# An antibody Fv against the molybdopterin synthase sulfur carrier subunit

The target is the bacterial molybdopterin synthase sulfur carrier subunit.

Target sequence: MKIFLKYFSIYRDRFQKEEATRDYPSASSIKEIFLSHFQEGEDVEKFLKYTRFAVNAEFVPIETILNEGDELVFIPPVSGG

Starting Fv, numbered sequentially along each chain: VH: QVQLQQSGAELVKPGASVKISCKASGVTYPFFYMNWVKQRPGKGLEWIGQISPYSGSTNYNGKFKGKATLTADKSSSTAYMQLSSLSSEDSAVYFCARIQHSGDGILFAYWGQGTSVTVSS VL: DIQMTQTTSSLSASLGDRVTISCRASQDISKELNWYQQKPDGTVKLLIYYASRLYSGVPSRFSGSGSGTDYSLTISNLEQEDIATYFCQQTYNEPWTFGGGTKLEIK

Co-folded model of the target and the binder:
């Protein structure tokens, strides 16, 4: 399943990239995809707390199951840490 | 650190099936995808497929569809690969490898020690 | 499928040497290229990802370069522990394919 990823703000800086196309198993959730972006043992709780998610320009819950060709965006707070 | 421990060597007859395991330890989250790789002497490495240990979702190299079946038990952090209808071409070392997807790459960052499967005539 | 070619199957070098291992893809893979080390005991470790990025804990004498279809791994100041087989891998398109390997020996 191919997913189009968009990285803004802190995520653009972290991954040194504005966008990527990545392959995931069919029926992968946003949660699985998002958490796979972090190293083992990293404290991800603050990222989970304040990140919002959009699929095809619509805000969605983190448990949302993705489909082939979906555009997934990780949306951090606009001006906060 | 993350460690991947694979099950021991297997000696099997043609036409049989074998199921090998890969247990992850030192992991904080079960969401990192597990992959399987075949290595035959002189043939290099071949990617077989991947599984989410959390959801059980899979995708395969088309060459291994019908040959390999990937499963996982998230409660024990263990992934499995079953190989069916074994022939001499299936004699190889099989690795599990855990990947990290990121914006700047797909990383096979952690590898198991390998499991030798020998299909005897 | 994308074919990955390592034309040199084995090479010998002396301690302290600088060696370069080449890898060619059958199409542009946009730097989605990893390098792995397999020691004689069979253990595999990631060295380089995204063509040139050094994985955590890997000695800085390892470096990667390339773009498009042509990539290389360079080992500077060769050490005894660098006796291994080195594989490239593309992660641009499934199936993710590997090169045939380059065996490095110290003479």
């Amino acid at each position: 399943m191919k997913i189009f990823l968009k990285y803004f703000s802190i995520y653009r800086d972290r991954f040194q990239k504005e966008e990527a196309t990545r392959d995931y198993p069919s029926a992968s959730s946003i949660k699985e995809i998002f958490l796979s972006h972090f190293q083992e043992g990293e404290d991800v709780e603050k990222f989970l707390k304040y990140t919002r998610f959009a699929v095809n320009a619509e805000f969605v819950p983190i448990e949302t199951i993705l489909n082939e060709g979906d555009e997934l965006v990780f949306i951090p707070p606009v001006s906060g840490g | 650190q993350v460690q991947l421990q694979q099950s021991g060597a297997e000696l099997v007859k043609p036409g049989a099936s074998v199921k090998i395991s890969c247990k992850a330890s030192g992991v904080t989250y079960p969401f990192f995808y597990m992959n399987w790789v075949k290595q035959r002497p002189g043939k290099g490495l071949e990617w077989i497929g991947q599984i989410s240990p959390y959801s059980g979702s899979t995708n395969y190299n088309g060459k291994f569809k019908g040959k390999a079946t990937l499963t996982a038990d998230k409660s024990s952090s263990t992934a499995y690969m079953q190989l069916s209808s074994l022939s001499s071409e299936d004699s190889a070392v099989y690795f599990c490898a855990r990947i990290q997807h990121s914006g700047d790459g797909i990383l096979f960052a952690y590898w198991g020690q390998g499991t030798s499967v020998t299909v005897s005539s | 499928d994308i074919q990955m070619t390592q034309t040199t199957s084995s090479l010998s070098a002396s301690l302290g040497d600088r060696v370069t291992i080449s890898c060619r893809a059958s199409q542009d893979i946009s730097k989605e290229l990893n390098w792995y080390q397999q020691k004689p005991d069979g253990t595999v470790k990631l060295l380089i990802y995204y063509a040139s990025r050094l994985y955590s804990g890997v000695p800085s004498r390892f470096s990667g370069s390339g773009s498009g279809t042509d990539y290389s791994l360079t080992i500077s100041n060769l050490e005894q522990e660098d006796i291994a087989t080195y594989f490239c891998q593309q992660t641009y398109n499934e199936p993710w394919t590997f090169g045939g390997g380059t065996k490095l020996e110290i003479k």

Every structure and every effect on binding described here comes from computation, not from experiment.

## The edges of the interface

Round 1 makes two heavy-chain substitutions, N to Y at position 59 and Y to R at position 110. There is reason to expect that they weaken binding. N59, in CDR-H2, only grazes target P25, while Y110, in CDR-H3, rests against target E40. Arginine might seem a natural partner for that glutamate, but the variant cannot be placed reliably on the target, and either substitution could be responsible. The starting design stays.

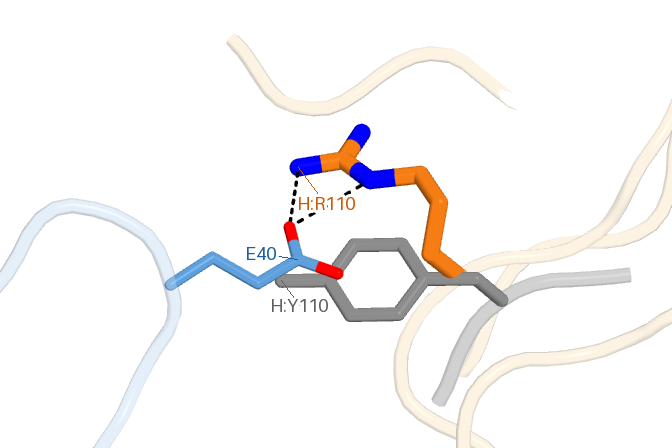
Heavy-chain Y to R at position 110 beside target E40, with the old side chain gray, the new one orange and target residues blue. Dashes in these pictures mark polar contacts in a single prediction; the text counts only contacts that most of the models share.

Round 2 combines Y to F at heavy-chain position 29 with E to M at light-chain position 94. The computed verdict is inconsequential. F29 leans on target V44 just as the tyrosine does, suggesting that the hydroxyl adds little. M94 keeps the contact with target D23 and removes a negative charge beside it, yet the pair brings no net gain and is not kept.

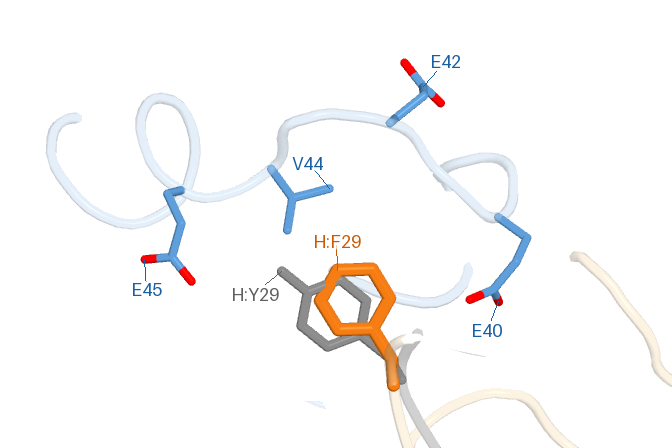
Heavy-chain Y to F at position 29, with target E40, E42, V44 and E45.

Round 3 introduces E to A at light-chain position 32, and the result is essentially no shift in predicted binding. This CDR-L1 residue loses its salt bridge to target R22, and the pose moves, trading several heavy-chain contacts for others. The bridge may be dispensable, or the new contacts may compensate for it. E32 stays in the light chain.

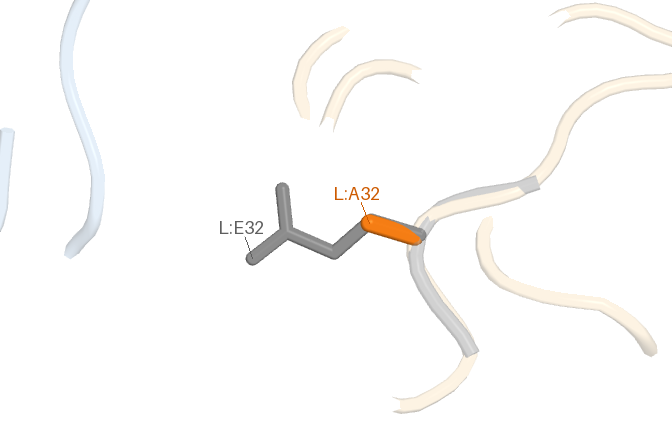
Light-chain E to A at position 32, with the old binder laid onto the new pose and no target residue near enough to draw.

## The central heavy-chain loops

Round 4 changes G to D at heavy-chain position 103. Relative to the best design so far, still the starting one, this variant is predicted to bind worse. The backbone of G103, in CDR-H3, hydrogen-bonds to target K17 and R22. Those basic residues might be expected to welcome aspartate, but no dependable pose emerges. The loop plausibly needs the small size or flexibility of glycine, which is retained.

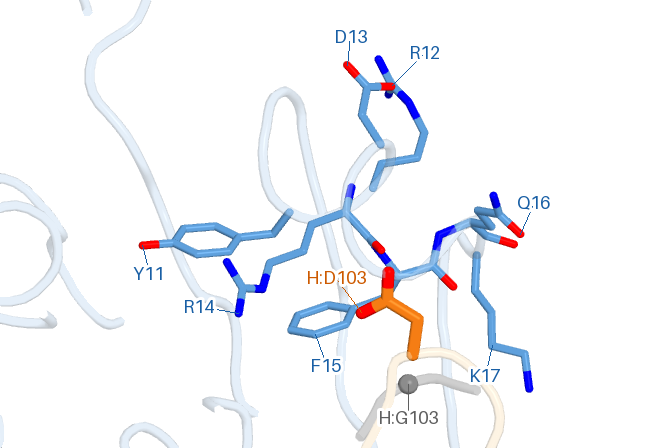
Heavy-chain G to D at position 103, laid onto the earlier pose, near target R14, F15, Q16 and K17.

Round 5 substitutes Y to E at heavy-chain position 33. Against the target, the variant performs far worse in the prediction than the best design so far. Y33, in CDR-H1, lies against target Y24, P25 and S36 and hydrogen-bonds to S28. With glutamate, the model finds no convincing complex. Losing a broad ring and bringing a negative charge near target E32 are both likely costs, and the substitution is dropped.

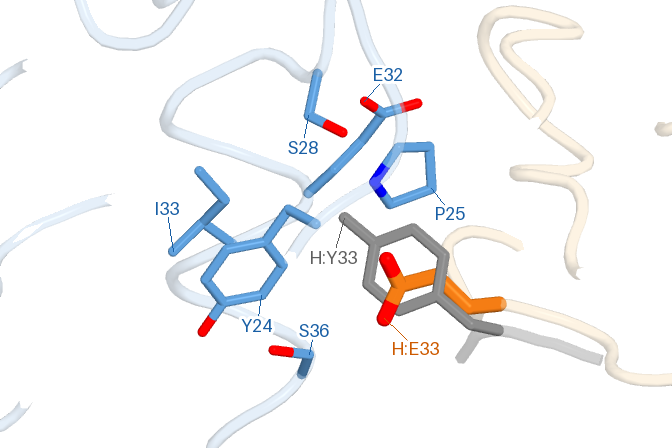
Heavy-chain Y to E at position 33, among target Y24, P25, S28, E32 and S36.

Round 6 pairs F to W at heavy-chain position 32 with E to K at light-chain position 94. Set against the best design so far, its predicted binding is far inferior. Heavy-chain F32 fits against target S36, Q39 and E40, where tryptophan may be too bulky. Lysine should in principle suit target D23, but the pose is too uncertain to separate the two effects. Neither is kept.

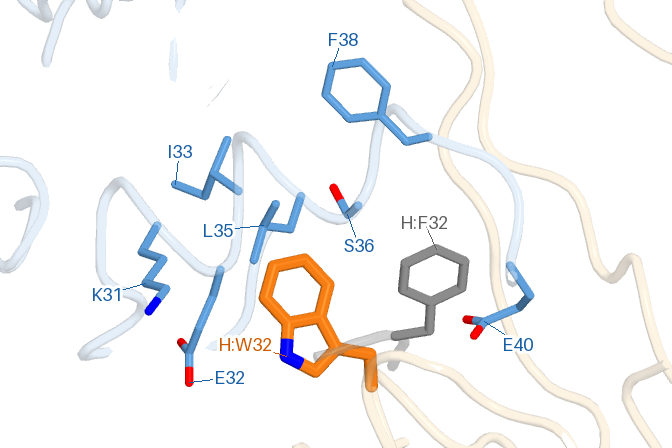
Heavy-chain F to W at position 32, with target L35, S36, F38 and E40.

Round 7 makes heavy-chain substitutions Y to K at position 33 and Y to G at position 54. There is reason to expect much weaker binding. Two rings disappear, one from the target's Y24 and P25 patch and one from beside its E32, and the variant has no trustworthy pose. Position 33 has now fared badly with either charge, although the loss of Y54 may contribute here. Both tyrosines stay.

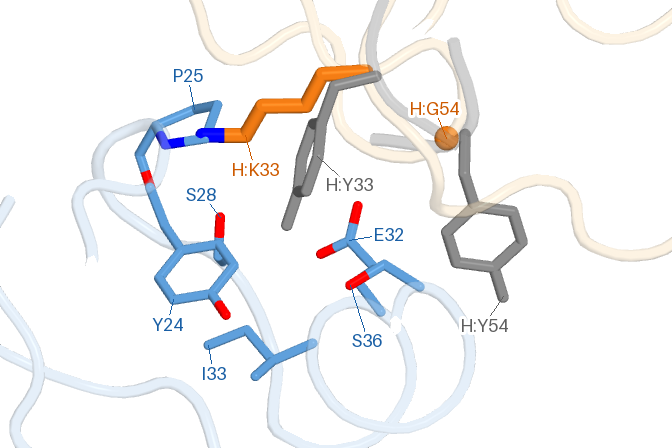
Heavy-chain Y to K at position 33 and Y to G at position 54, laid onto the earlier pose, with target Y24, P25, S28, E32 and S36.

Round 8 tests Q to R at heavy-chain position 100, and the computed verdict is beneficial. The glutamine touches target Q39, whereas arginine lies along H37 and F38, at the end of a target helix. Next door, heavy-chain H101 gains hydrogen bonds to target D23, Y24 and S36. Arginine forms no salt bridge, so its long side chain probably helps by seating CDR-H3 more snugly. This becomes the best design so far.

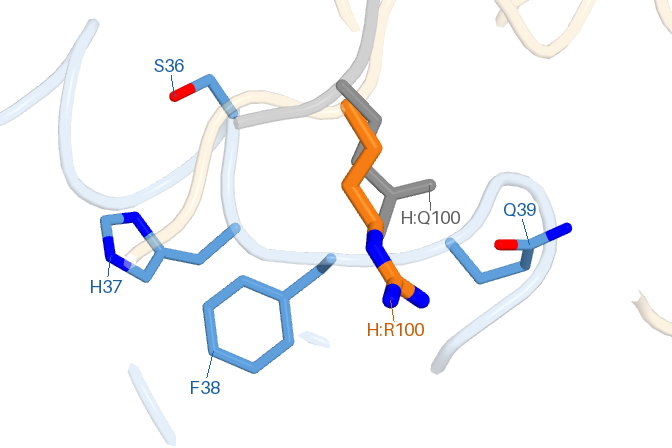
Heavy-chain Q to R at position 100, with target S36, H37, F38 and Q39.

Round 9 introduces M to L at heavy-chain position 34 and I to V at heavy-chain position 106, and what follows is a predicted improvement in binding. Neither residue at 34 makes a lasting target contact, and V106 touches target R22 as isoleucine does. The gains appear nearby: heavy-chain Y29 reaches target L35 and L48, and F32 also reaches L35. A subtle resettling of the loops could explain this, though neither substitution can be credited alone. Both are carried forward.

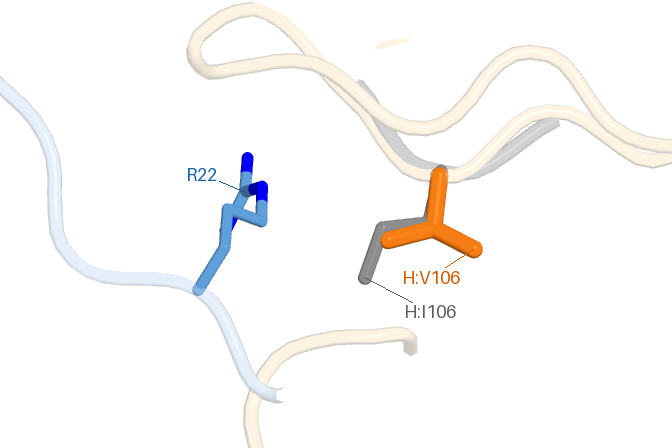
Heavy-chain I to V at position 106, beside target R22.

Round 10 combines F to Y at heavy-chain position 31 with E to L at light-chain position 94. Relative to the best design so far, this variant is predicted to bind better. Y31 preserves the ring contact with target K31 and L35, while L94 lies against target D23 without repelling it. Light-chain Y50 gains a hydrogen bond to target K17, as heavy-chain G103 loses one and Y29 gives up its new contacts. Charge relief is an attractive explanation, but methionine offers it too in round 2, with no net benefit. Both substitutions are kept.

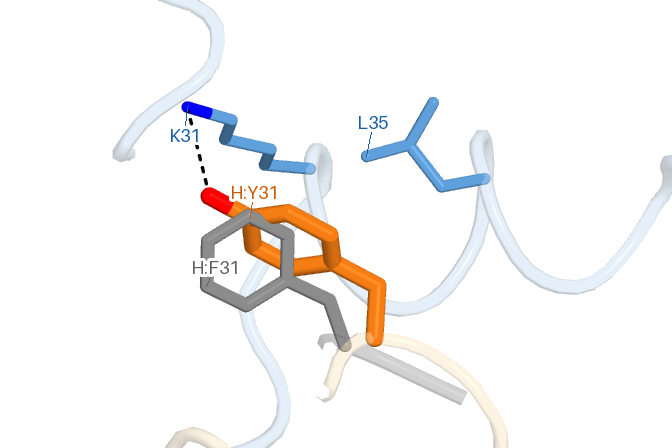
Heavy-chain F to Y at position 31, with target K31 and L35.

## CDR-H3 and the surrounding loops

Round 11 makes S to N at heavy-chain position 102 and Y to R at light-chain position 50. The variant is predicted to perform far worse than the best design so far. N102 keeps the backbone bond to target R22, reaches F15 and bonds to the backbone of H37, but heavy-chain R100 loses H37 and V106 loses R22. Light-chain R50 bonds to the target's F15 backbone, yet replaces a hydrogen bond to K17 with a like-charge encounter. Crowding and repulsion may both contribute, and the pair is discarded.

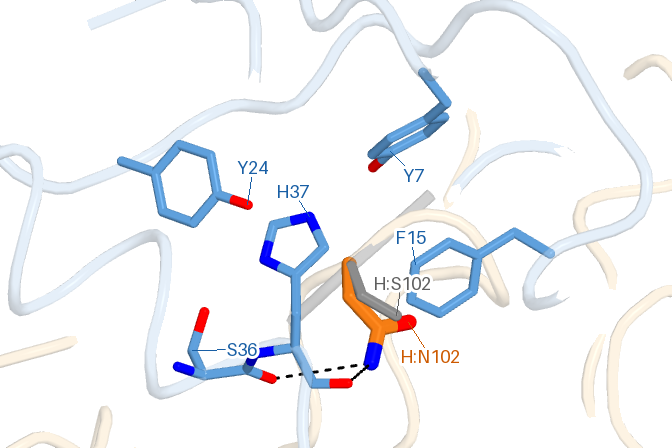
Heavy-chain S to N at position 102, with target Y7, F15, Y24, S36 and H37.

Round 12 changes D to L at heavy-chain position 104. Set against the best design so far, its modelled binding is inferior. The aspartate rests on target F15, which might seem to invite a hydrophobic partner, but leucine meets Q16 instead. Heavy-chain H101 also loses hydrogen bonds to target D23, Y24 and S36. Aspartate may therefore help to hold the loop's shape, and it stays.

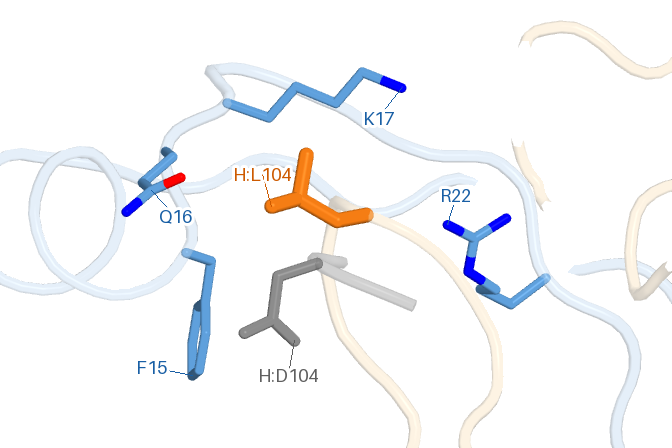
Heavy-chain D to L at position 104, with target F15, Q16, K17 and R22.

Round 13 pairs heavy-chain substitutions S to Y at position 57 and R to I at position 100. There is reason to expect weaker binding. Y57 lies against target S26 and A27 but forfeits serine's hydrogen bond to the S26 backbone. I100 still touches target H37 and Q39 but no longer reaches F38. Either loss could outweigh the hydrogen bonds gained elsewhere, and neither substitution is adopted.

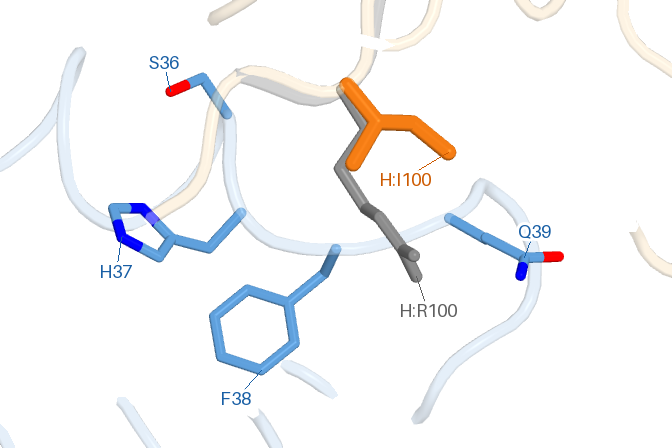
Heavy-chain R to I at position 100, with target S36, H37, F38 and Q39.

Round 14 tests S to T at heavy-chain position 102 alone, and the computed verdict is detrimental. Threonine keeps the backbone bond to target R22 and adds contact with F15. However, heavy-chain R100 again loses target H37, and H101 loses its R22 contact and a bond to S36, while gaining one to H37. As with asparagine, a larger side chain seems to disturb its neighbours. Serine remains.

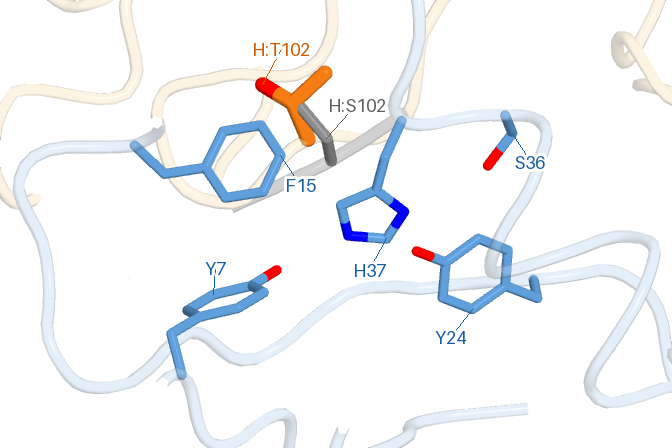
Heavy-chain S to T at position 102, with target Y7, F15, Y24, S36 and H37.

Round 15 introduces Y to F at heavy-chain position 33 and A to E at heavy-chain position 109, giving a predicted improvement in binding. F33 loses the hydrogen bond to target S28 but still covers Y24, P25, E32 and S36, suggesting that the ring matters more than the hydroxyl. E109 only brushes target Q39, where alanine has no lasting contact. Heavy-chain T28 gains hydrogen bonds to target E40 and G103 regains K17, while heavy-chain Y110 and light-chain Y50 lose their contacts. The credit cannot be divided, and both substitutions go forward.

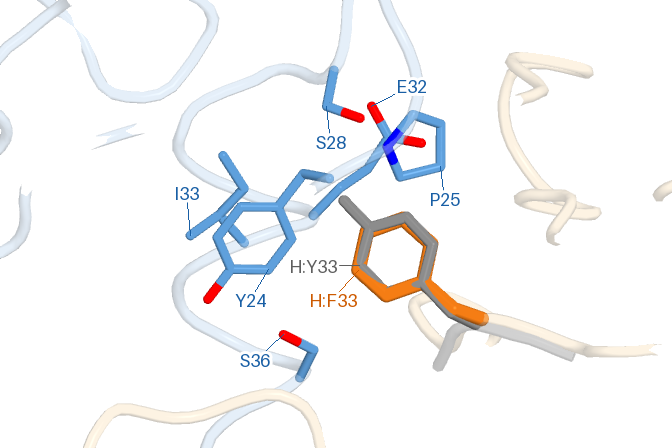
Heavy-chain Y to F at position 33, among target Y24, P25, S28, E32 and S36.

Round 16 makes heavy-chain substitutions S to R at position 57 and H to D at position 101. Relative to the best design so far, this variant is expected to bind far worse. R57 touches target A27 but loses the bond to the S26 backbone. D101 forms a salt bridge with target R22, yet gives up histidine's packing on Y24 and its bond to the D23 backbone. Heavy-chain S102 and G103 also lose bonds, to target R22 and Y7 respectively. The new bridge apparently cannot repay these losses, and the pair is dropped.

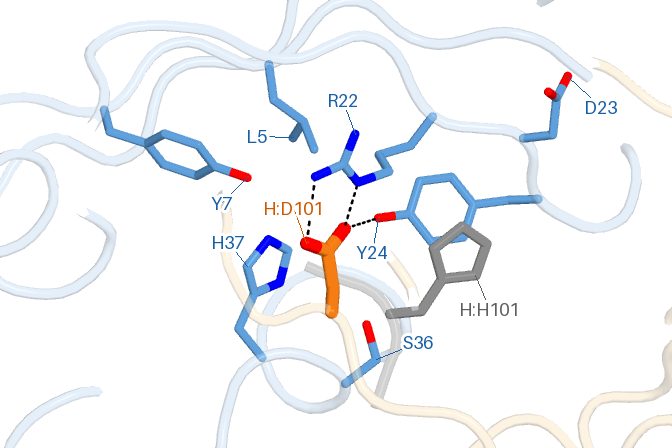
Heavy-chain H to D at position 101, with target Y7, R22, D23, Y24, S36 and H37.

Round 17 combines heavy-chain substitutions Y to F at position 31 and V to W at position 106. The variant performs far worse in the prediction than the best design so far. F31 keeps target K31 and L35 and adds E32. W106 leaves target R22 for Y24 and S36, while heavy-chain H101 shifts from D23 and Y24 toward H37. Tryptophan plausibly displaces the histidine, although the reversal at 31 may also cost something. Neither is kept.

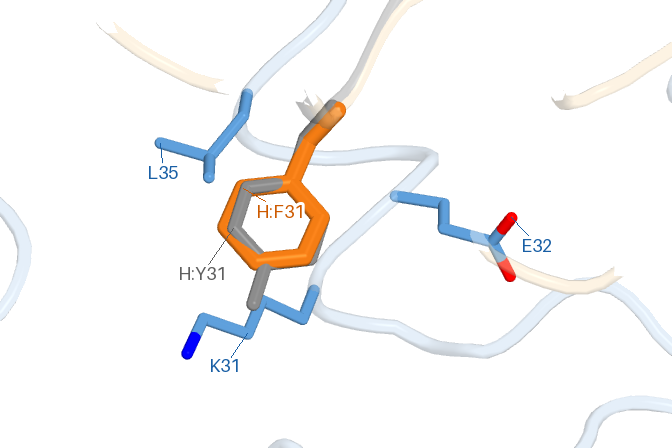
Heavy-chain Y to F at position 31, with target K31, E32 and L35.

## The whole interface

The best design overall is that of round 15, which has a confidently modelled interface and is predicted to bind far better than the start. It carries heavy-chain Y31, F33, L34, R100, V106 and E109, with light-chain L94.

Final sequence: VH: QVQLQQSGAELVKPGASVKISCKASGVTYPYFFLNWVKQRPGKGLEWIGQISPYSGSTNYNGKFKGKATLTADKSSSTAYMQLSSLSSEDSAVYFCARIRHSGDGVLFEYWGQGTSVTVSS VL: DIQMTQTTSSLSASLGDRVTISCRASQDISKELNWYQQKPDGTVKLLIYYASRLYSGVPSRFSGSGSGTDYSLTISNLEQEDIATYFCQQTYNLPWTFGGGTKLEIK

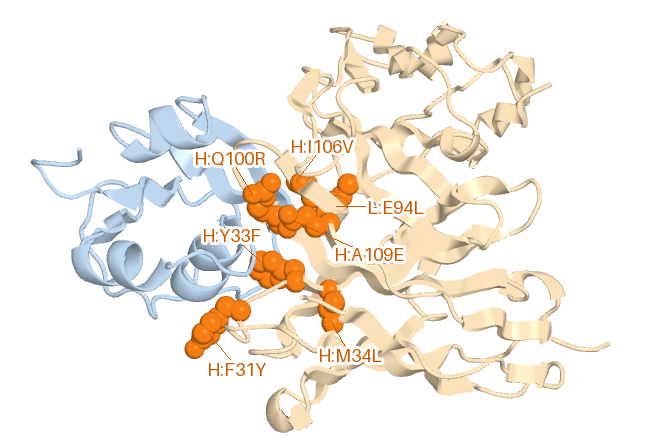
The final complex, with the target pale blue, the binder pale orange and the side chains that differ from the start as orange spheres.

The predictions favor a closely fitted CDR-H3 between the target's R22 to Y24 strand and its S36 to F38 segment. In the heavy chain, that means a long arginine at 100, histidine at 101, a small serine at 102, glycine at 103, aspartate at 104 and a compact hydrophobic residue at 106. Position 33 calls for an aromatic ring over target Y24 and P25, with the hydroxyl optional, and Y31 covers target K31 and L35.

Around this core, the favored design keeps heavy-chain serines 52 and 55 bonded to target E32, S57 bonded to the target's S26 backbone, and T28 and R98 holding target E40. An uncharged leucine at light-chain 94 sits against target D23.

The predictions argue against charge at heavy-chain 33, larger residues at 102 or 103, and leucine at 104. With less certainty, since they appear only in pairs, they also disfavor bulk at heavy-chain 32, 57 or 106 and a positive charge facing target K17. Above all, they favor preserving the hydrogen-bond network of CDR-H3 over adding a charge merely because an opposite one lies nearby.